Client: The target is a bacterial DUF2190 domain-containing protein: MSLNNKNYAPIQTITIKATEDIPAFRFVNFAGALCGDGLKSLGATDNLCNDGDFCAVTTIGIVLVEASASISLGADVKSDVGGMAANASLGEYTNGHALDDGVAGDLIRVLLTT

The starting antibody Fv, numbered sequentially along each heavy (HC) and light (LC) chain, is: VH: QVQLVQSGAEVKKPGSSVKVSCKASGGSYHSRSVSWVRQAPGQGLEWMGWINIMFGIPNYAQKFQGRVIITADESSNTAYMELNSLKSEDTAVYYCAKKEGKSPDDDDDDYIYAYNIWGQGTMVTVSS VL: DIVLTQTPLSLPVSLGDQASISCRSSQSLLDSNGYTFLHWYLQKPGQSPKLLIYKASNRFSGVPDRFSGSGSGTDFTLKISRVEAEDLGVYFCSQDAFSPQLTFGAGTKLELK

Folding the sequences together gives this model.
């Protein structure tokens, strides 16, 4: 899916079994759930995944992630509690760097650093 | 020039519901999210939640989870906030607000991240 | 969750006075690019809040240069060099880059002595 014709560049995608409903464009943890707040992600989804379904997770490359906060270009990006992109603070895991400026509700490009 | 126009004042009885509308005209196509914020008389501002009009998926402040329903109609560029089971303490002015994202009088170098566009407010009075 | 603490809650002034309003965040509002996501609003009686200062120190379009913001990380100040009658009202600090998504201080009422 492309919003405002933004391109993203998945380089590596793996399949994981979802253990809960996961919206598109969210960070996912290694257990197949939404990535927790400030925690390390496996990568990001590009499609809605229902609980128990197998879904594609991009682990390397440039992904689209929905922002839950104001994010400046180049900022360190974490997962929030809903798997959305937010600003990483000290002691939180950086899952990537923003390639766009954005505000809450935007799809922003994130260069994954995992 | 972006404007947010809200529906008119309402007087409601306890236990009822209210639905406030917020129509955007001329808004930025880069940001379509709308937040709802309320202010009881003589009190501060209290964030209620936001919605992206395009995706239609709301996010609620924990205090309002289960009582508020935020929806959107993309075709009319309108967001709605419905508050259920009204109590007298819900008497407040309800605002919608959005971010334009970029400075209106400069080039694209200085991105504004703050809520810079506010509706006129909708007074909701809950009285028996 | 981030808490914004404003002081004072009420600031009586005479016209022409310098005014200074403080906002303290329970956590740093500095992002990895060095931006500080603290904003200032003025709400005049019967009106919606209006943006004055964004990212700690940037005046929004049309805001007079007697308003200045300063600070970084956790401690922020809004100054008015010479208070005019149109400056009276309630000033709020706000953040929108960290959890919870939108936080406001309790407000500082700038009022005539």
């Amino acid at each position: 899916m492309s919003l405002n014709n933004k391109n993203y560049a998945p380089i590596q995608t793996i399949t994981i079994k979802a253990t809960e409903d996961i919206p598109a464009f969210r960070f996912v943890n290694f257990a197949g759930a939404l990535c927790g707040d400030g925690l390390k992600s496996l990568g990001a989804t590009d499609n809605l995944c229902n609980d128990g379904d197998f879904c594609a997770v991009t682990t390397i490359g440039i992904v689209l992630v929905e922002a839950s906060a104001s994010i400046s270009l180049g900022a360190d990006v974490k997962s929030d509690v809903g798997g959305m992109a937010a600003n990483a603070s000290l002691g939180e895991y950086t899952n990537g760097h923003a390639l766009d400026d954005g505000v809450a509700g935007d799809l922003i490009r994130v260069l994954l650093t995992t | 020039q972006v404007q947010l126009v809200q529906s008119g004042a309402e007087v409601k009885k306890p236990g009822s519901s209210v639905k406030v509308s917020c129509k955007a005209s001329g808004g930025s196509y880069h940001s379509r999210s709308v937040s709802w914020v309320r202010q009881a008389p003589g009190q501060g501002l209290e964030w209620m939640g936001w919605i992206n009009i395009m995706f239609g998926i709301p996010n609620y402040a924990q205090k309002f989870q289960g009582r508020v329903i935020i929806t959107a109609d993309e075709s009319s560029n309108t967001a709605y906030m419905e508050l259920n089971s009204l109590k007298s303490e819900d008497t407040a002015v309800y605002y919608c607000a959005k971010k334009e994202g970029k400075s209106p009088d400069d080039d694209d170098d200085d991105y504004i991240y703050a809520y810079n566009i506010w509706g006129q407010g909708t007074m909701v009075t809950v009285s028996s | 969750d981030i808490v914004l603490t404003q002081t004072p809650l009420s600031l009586p002034v005479s016209l022409g006075d310098q005014a200074s309003i403080s906002c303290r965040s329970s956590q740093s509002l500095l992002d990895s690019n060095g931006y500080t996501f603290l904003h200032w609003y003025l709400q005049k009686p019967g009106q919606s809040p209006k943006l004055l200062i964004y990212k700690a120190s940037n005046r929004f379009s049309g805001v007079p240069d007697r308003f200045s913001g300063s600070g970084s990380g956790t401690d922020f100040t809004l100054k008015i060099s010479r208070v005019e009658a149109e400056d009276l009202g309630v000033y709020f600090c706000s953040q929108d880059a960290f959890s919870p998504q939108l936080t406001f201080g309790a407000g500082t009422k700038l009022e005539l002595k």

Consultant: All structures and binding outcomes here are computed predictions, not measurements.

Client: What does LC S32K do?

Consultant: LC Ser32 rests against target Asp76 and hydrogen-bonds to its backbone. The change is predicted to diminish binding. Lysine forms a salt bridge with Asp76 but loses the backbone bond, apparently a poor trade.

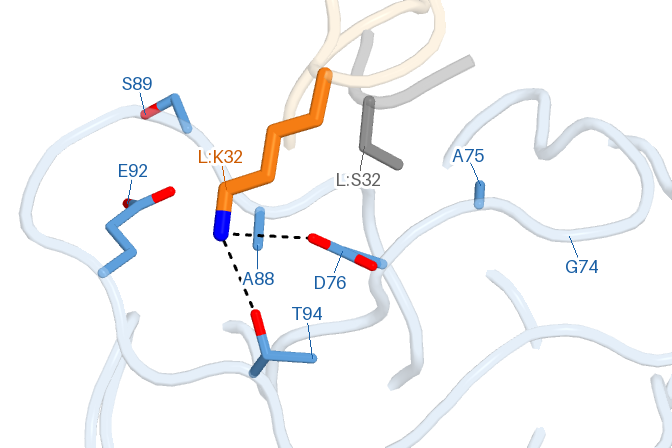
LC S32K near target Asp76, with the old side chain gray, the new one orange and target residues blue. In every panel, a dashed line is a polar contact in that particular model; the text counts only contacts that most of the models share.

Client: And LC Y35F + LC L102Y?

Consultant: LC Tyr35 touches target Ser72, while LC Leu102 has no steady partner. This mutant comes out ahead in the prediction and becomes the template. Phenylalanine keeps the Ser72 contact, the new tyrosine reaches target Ala104, and HC Ser31 gains a hydrogen bond to target Asp106, though HC Lys99 loses one to target Ser70. Broader contact may help, but neither change is isolated.

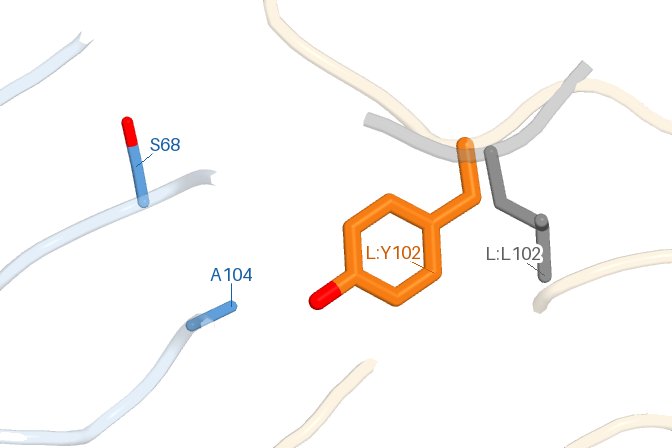
LC L102Y beside target Ser68 and Ala104.

Client: What about LC N33D?

Consultant: LC Asn33 hydrogen-bonds to target Ser72 and the backbone of Leu73. The modelled interface deteriorates. Aspartate exchanges those bonds for contact with target Gly74 and a bond to the Ala75 backbone. The original arrangement probably needs the amide's hydrogen-bond donor.

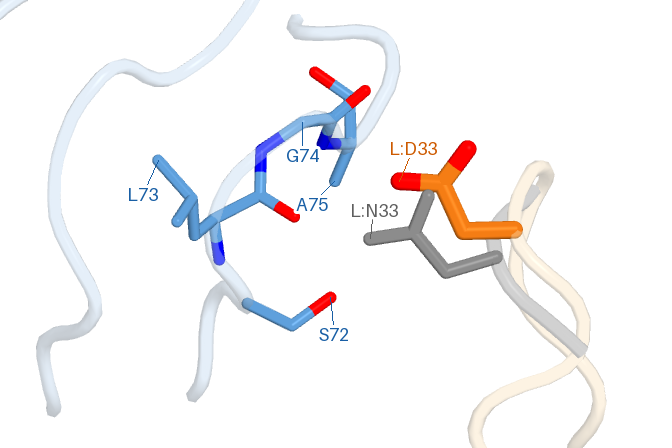
LC N33D alongside target Ser72 through Ala75.

Client: How does HC Y113T + LC D96L fare?

Consultant: HC Tyr113 lies against target Ser70, Ser72 and Asp101, hydrogen-bonding to Ser70 and Asp101; LC Asp96 also bonds to Ser70. The pair is expected to reduce affinity greatly. Both replacements keep backbone bonds to Ser70, but threonine loses the Asp101 bond and Ser72 contact, and LC Asp31 and LC Asn33 lose their bonds to Ser72. Removing the ring may unsettle this network, though leucine could contribute.

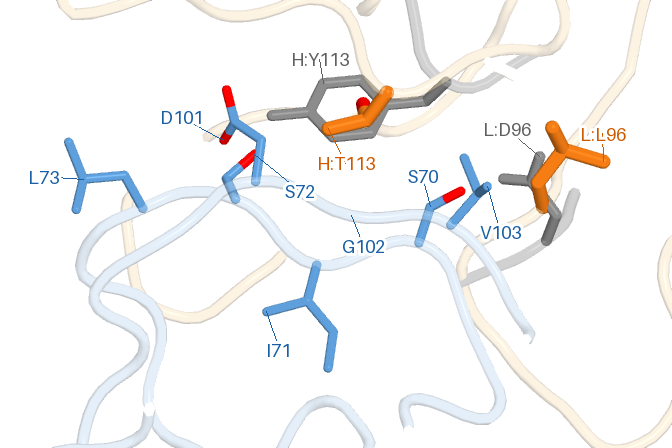
HC Y113T + LC D96L around target Ser70, Ser72 and Asp101.

Client: What happens with HC N52M + LC N33L?

Consultant: HC Asn52 bonds to the backbone of target Gly105, and LC Asn33 to target Ser72 and Leu73. The mutant is predicted to destabilize the complex. Methionine touches target Glu66 and Gly105, and leucine touches target Gly74 and Ala75, but nonpolar contact seemingly cannot repay the lost hydrogen bonds.

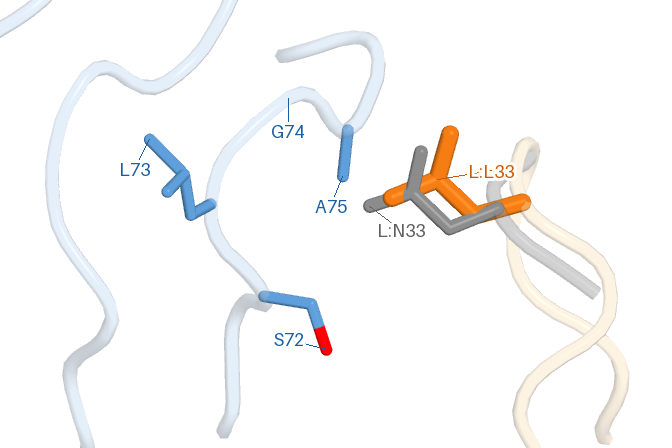
LC N33L next to target Ser72 through Ala75.

Client: And LC D31E + LC D96P?

Consultant: These aspartates hydrogen-bond to target Ser72 and Ser70, respectively. The mutant comes out far behind in the prediction. Glutamate still bonds to Ser72; proline keeps the backbone pairing with Ser70 but loses the other bond to it. That loss, proline's rigidity or glutamate's extra length could be responsible.

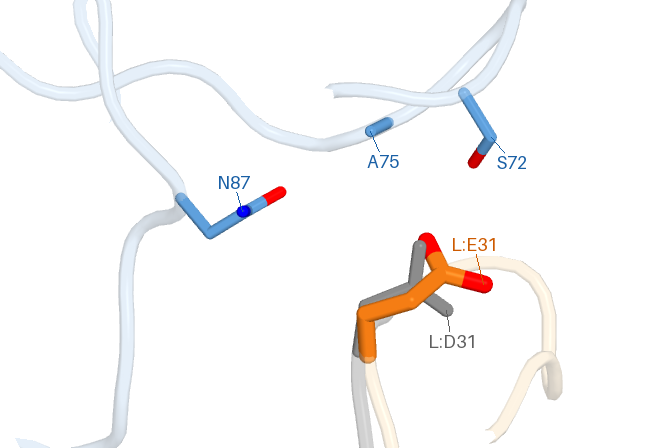
LC D31E with target Ser72, Ala75 and Asn87.

Client: What comes of LC A97L?

Consultant: LC Ala97 bonds to target Asn87 through its own backbone. Leucine is expected to enhance affinity and joins the template. It keeps that bond and also nestles against Asn87, while LC Ser99 gains contact with target Ser68. The larger side chain plausibly adds useful packing, despite some lost heavy-chain contacts.

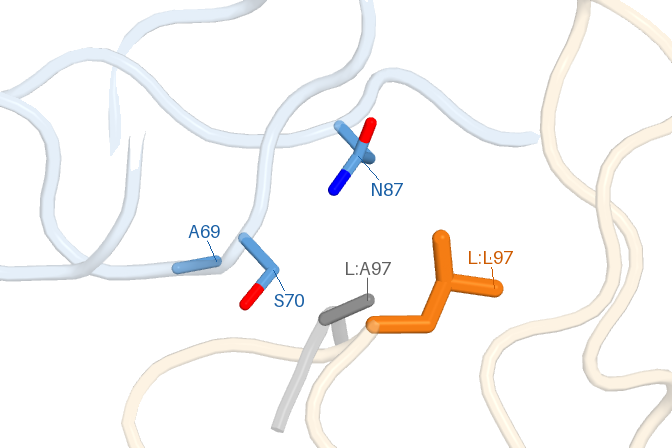
LC A97L near target Ala69, Ser70 and Asn87.

Client: How about HC Y111H + LC L97I?

Consultant: HC Tyr111 touches target Asp101, and LC Leu97 engages target Asn87. The pair is predicted to diminish binding. Both replacements keep their partners, and LC Asp96 merely loses packing against target Ser70, so the contacts do little to explain this result.

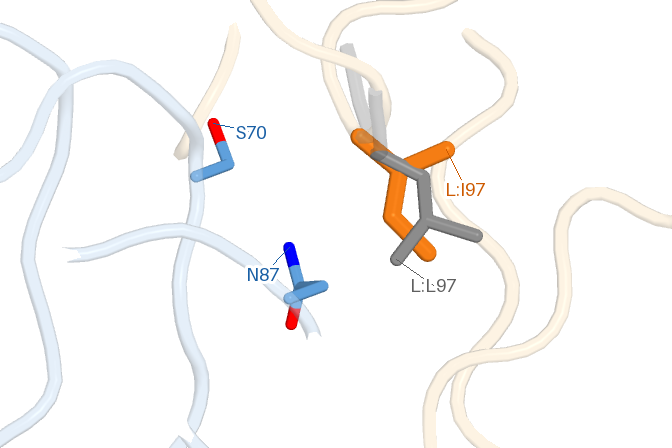
LC L97I beside target Ser70 and Asn87.

Client: What does HC Y113E + LC Y102F do?

Consultant: HC Tyr113 now contacts target Ser70, Ser72, Asp101 and Val103; LC Tyr102 touches target Ala69 and Ala104. The modelled interface deteriorates sharply. Glutamate puts a negative charge beside Asp101, probably replacing a hydrogen bond with repulsion. Phenylalanine finds no lasting contact, which may add to the cost.

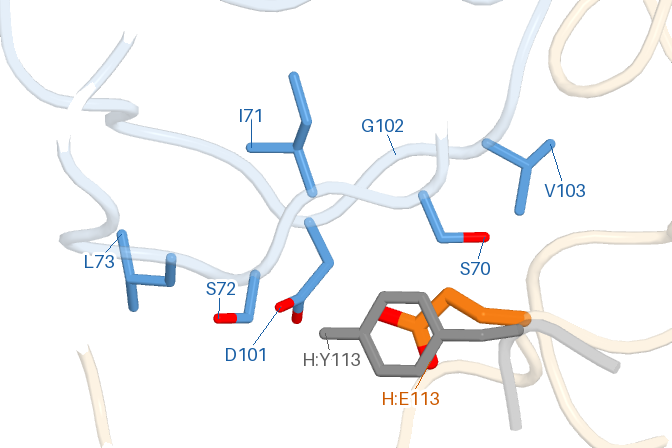
HC Y113E among target Ser70, Asp101 and Val103.

Client: And HC S31M + HC Y113L?

Consultant: HC Ser31 bonds to target Asp106, while HC Tyr113 spans the target's Ser70 and Asp101 loops. This mutant is predicted to destabilize the complex severely. Methionine only grazes target Asn4 and Asp106, and leucine retains just target Ser72. Hydrophobic bulk alone seems a poor substitute for tyrosine, although the lost serine bond may matter too.

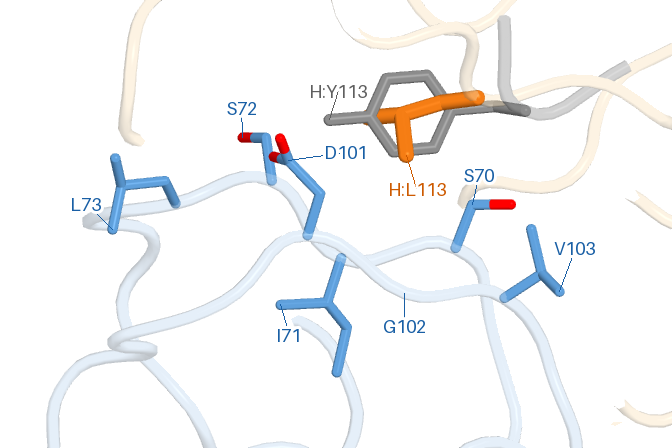
HC Y113L with target Ser70, Ser72 and Asp101.

Client: Where does HC F55L + LC P100G land?

Consultant: HC Phe55 leans on target Leu107; LC Pro100 makes no consistent contact. The pair is predicted to boost binding, and both changes enter the template. Leucine meets target Phe25 and Glu66 as well as Leu107, while glycine brushes target Ser68. Leucine may fit these strands better, or glycine may relax its loop; the two effects cannot be separated.

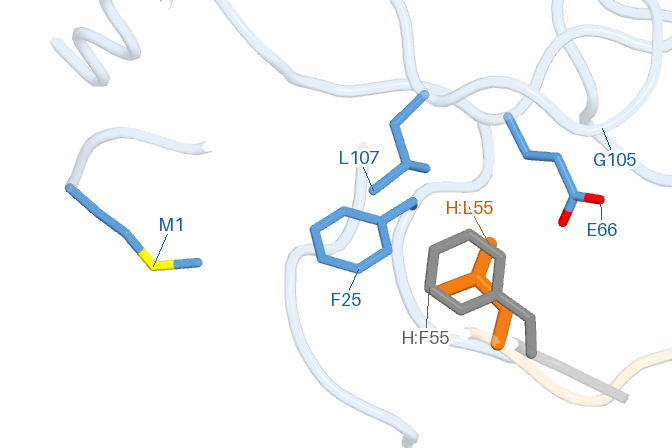
HC F55L near target Phe25, Glu66 and Leu107.

Client: What about HC Y113N + LC D31I?

Consultant: HC Tyr113 bonds to target Asp101 and touches target Ser72, which LC Asp31 hydrogen-bonds to. The mutant is expected to reduce affinity substantially. Asparagine bonds to the backbone of target Gly102 instead, isoleucine touches target Asn87, and LC Ser32 lets go of target Asp76. The lost polar contacts likely outweigh the gains.

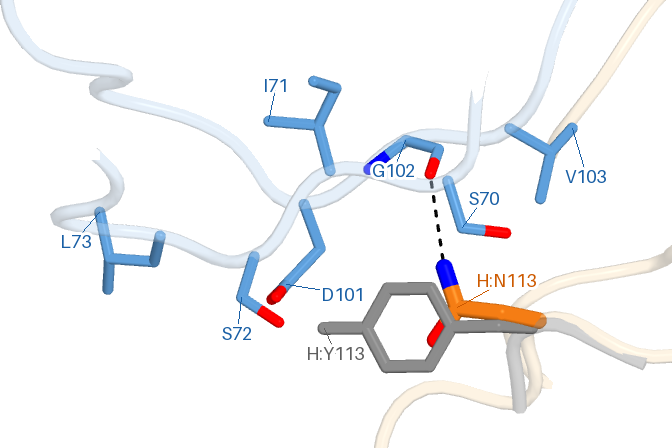
HC Y113N beside target Ser70 and Asp101 through Val103.

Client: How does LC F98S + LC Y102T fare?

Consultant: LC Phe98 only skims target Ala69; LC Tyr102 touches target Ala69 and Ala104 and bonds to the Ser68 backbone. The mutant comes out about level in the prediction, so the template stays. Serine makes faint contact and threonine nothing steady, but LC Gly100 gains a backbone bond to target Ser68, which may compensate.

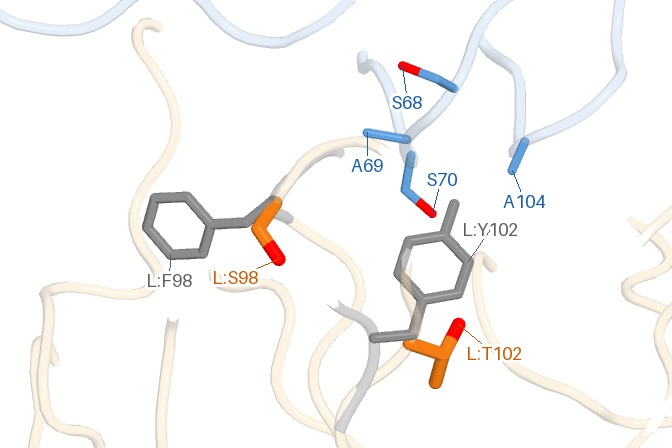
LC F98S + LC Y102T around target Ser68, Ala69 and Ala104.

Client: And LC D31Y + LC D96N?

Consultant: LC Asp31 bonds to target Ser72, and LC Asp96 to target Ser70. This mutant comes out far behind in the prediction. Its placement on the target is too uncertain for contacts to explain why.

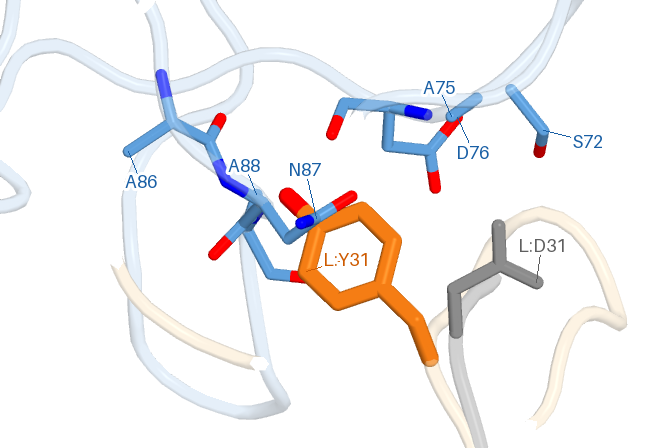
LC D31Y, laid onto the template's pose, near target Ser72, Asp76 and Asn87.

Client: Which design is best overall?

Consultant: The template carrying HC F55L + LC Y35F + LC A97L + LC P100G + LC L102Y. It comes out far ahead of the start in the prediction, with a confidently modelled interface: VH: QVQLVQSGAEVKKPGSSVKVSCKASGGSYHSRSVSWVRQAPGQGLEWMGWINIMLGIPNYAQKFQGRVIITADESSNTAYMELNSLKSEDTAVYYCAKKEGKSPDDDDDDYIYAYNIWGQGTMVTVSS VL: DIVLTQTPLSLPVSLGDQASISCRSSQSLLDSNGFTFLHWYLQKPGQSPKLLIYKASNRFSGVPDRFSGSGSGTDFTLKISRVEAEDLGVYFCSQDLFSGQYTFGAGTKLELK

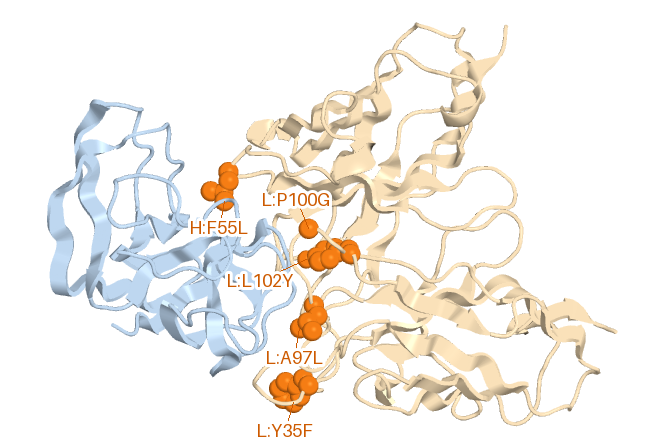
The whole final complex, with the target pale blue, the binder pale orange and side chains that differ from the start as orange spheres.

Client: So what does this target want from a binder?

Consultant: The predictions favor a polar network around target Ser70, Ser72 and Asp101. At HC 113 they favor tyrosine, whose ring and hydroxyl can bridge both loops, alongside aspartates at LC 31 and LC 96. Every mutant replacing any of these falls far behind, though always with two changes at once. Small hydrogen-bonding residues are preferred against the target's backbone: serine at LC 32, asparagine at LC 33 and, less certainly, asparagine at HC 52.

Around that network, the predictions favor leucine at LC 97 against target Asn87, and leucine at HC 55 against target Phe25 and Leu107, the latter paired with glycine at LC 100. LC 98 and LC 102 appear more tolerant, at least when changed together. The predictions argue against negative charge beside target Asp101, and against trading established hydrogen bonds for a salt bridge or nonpolar bulk.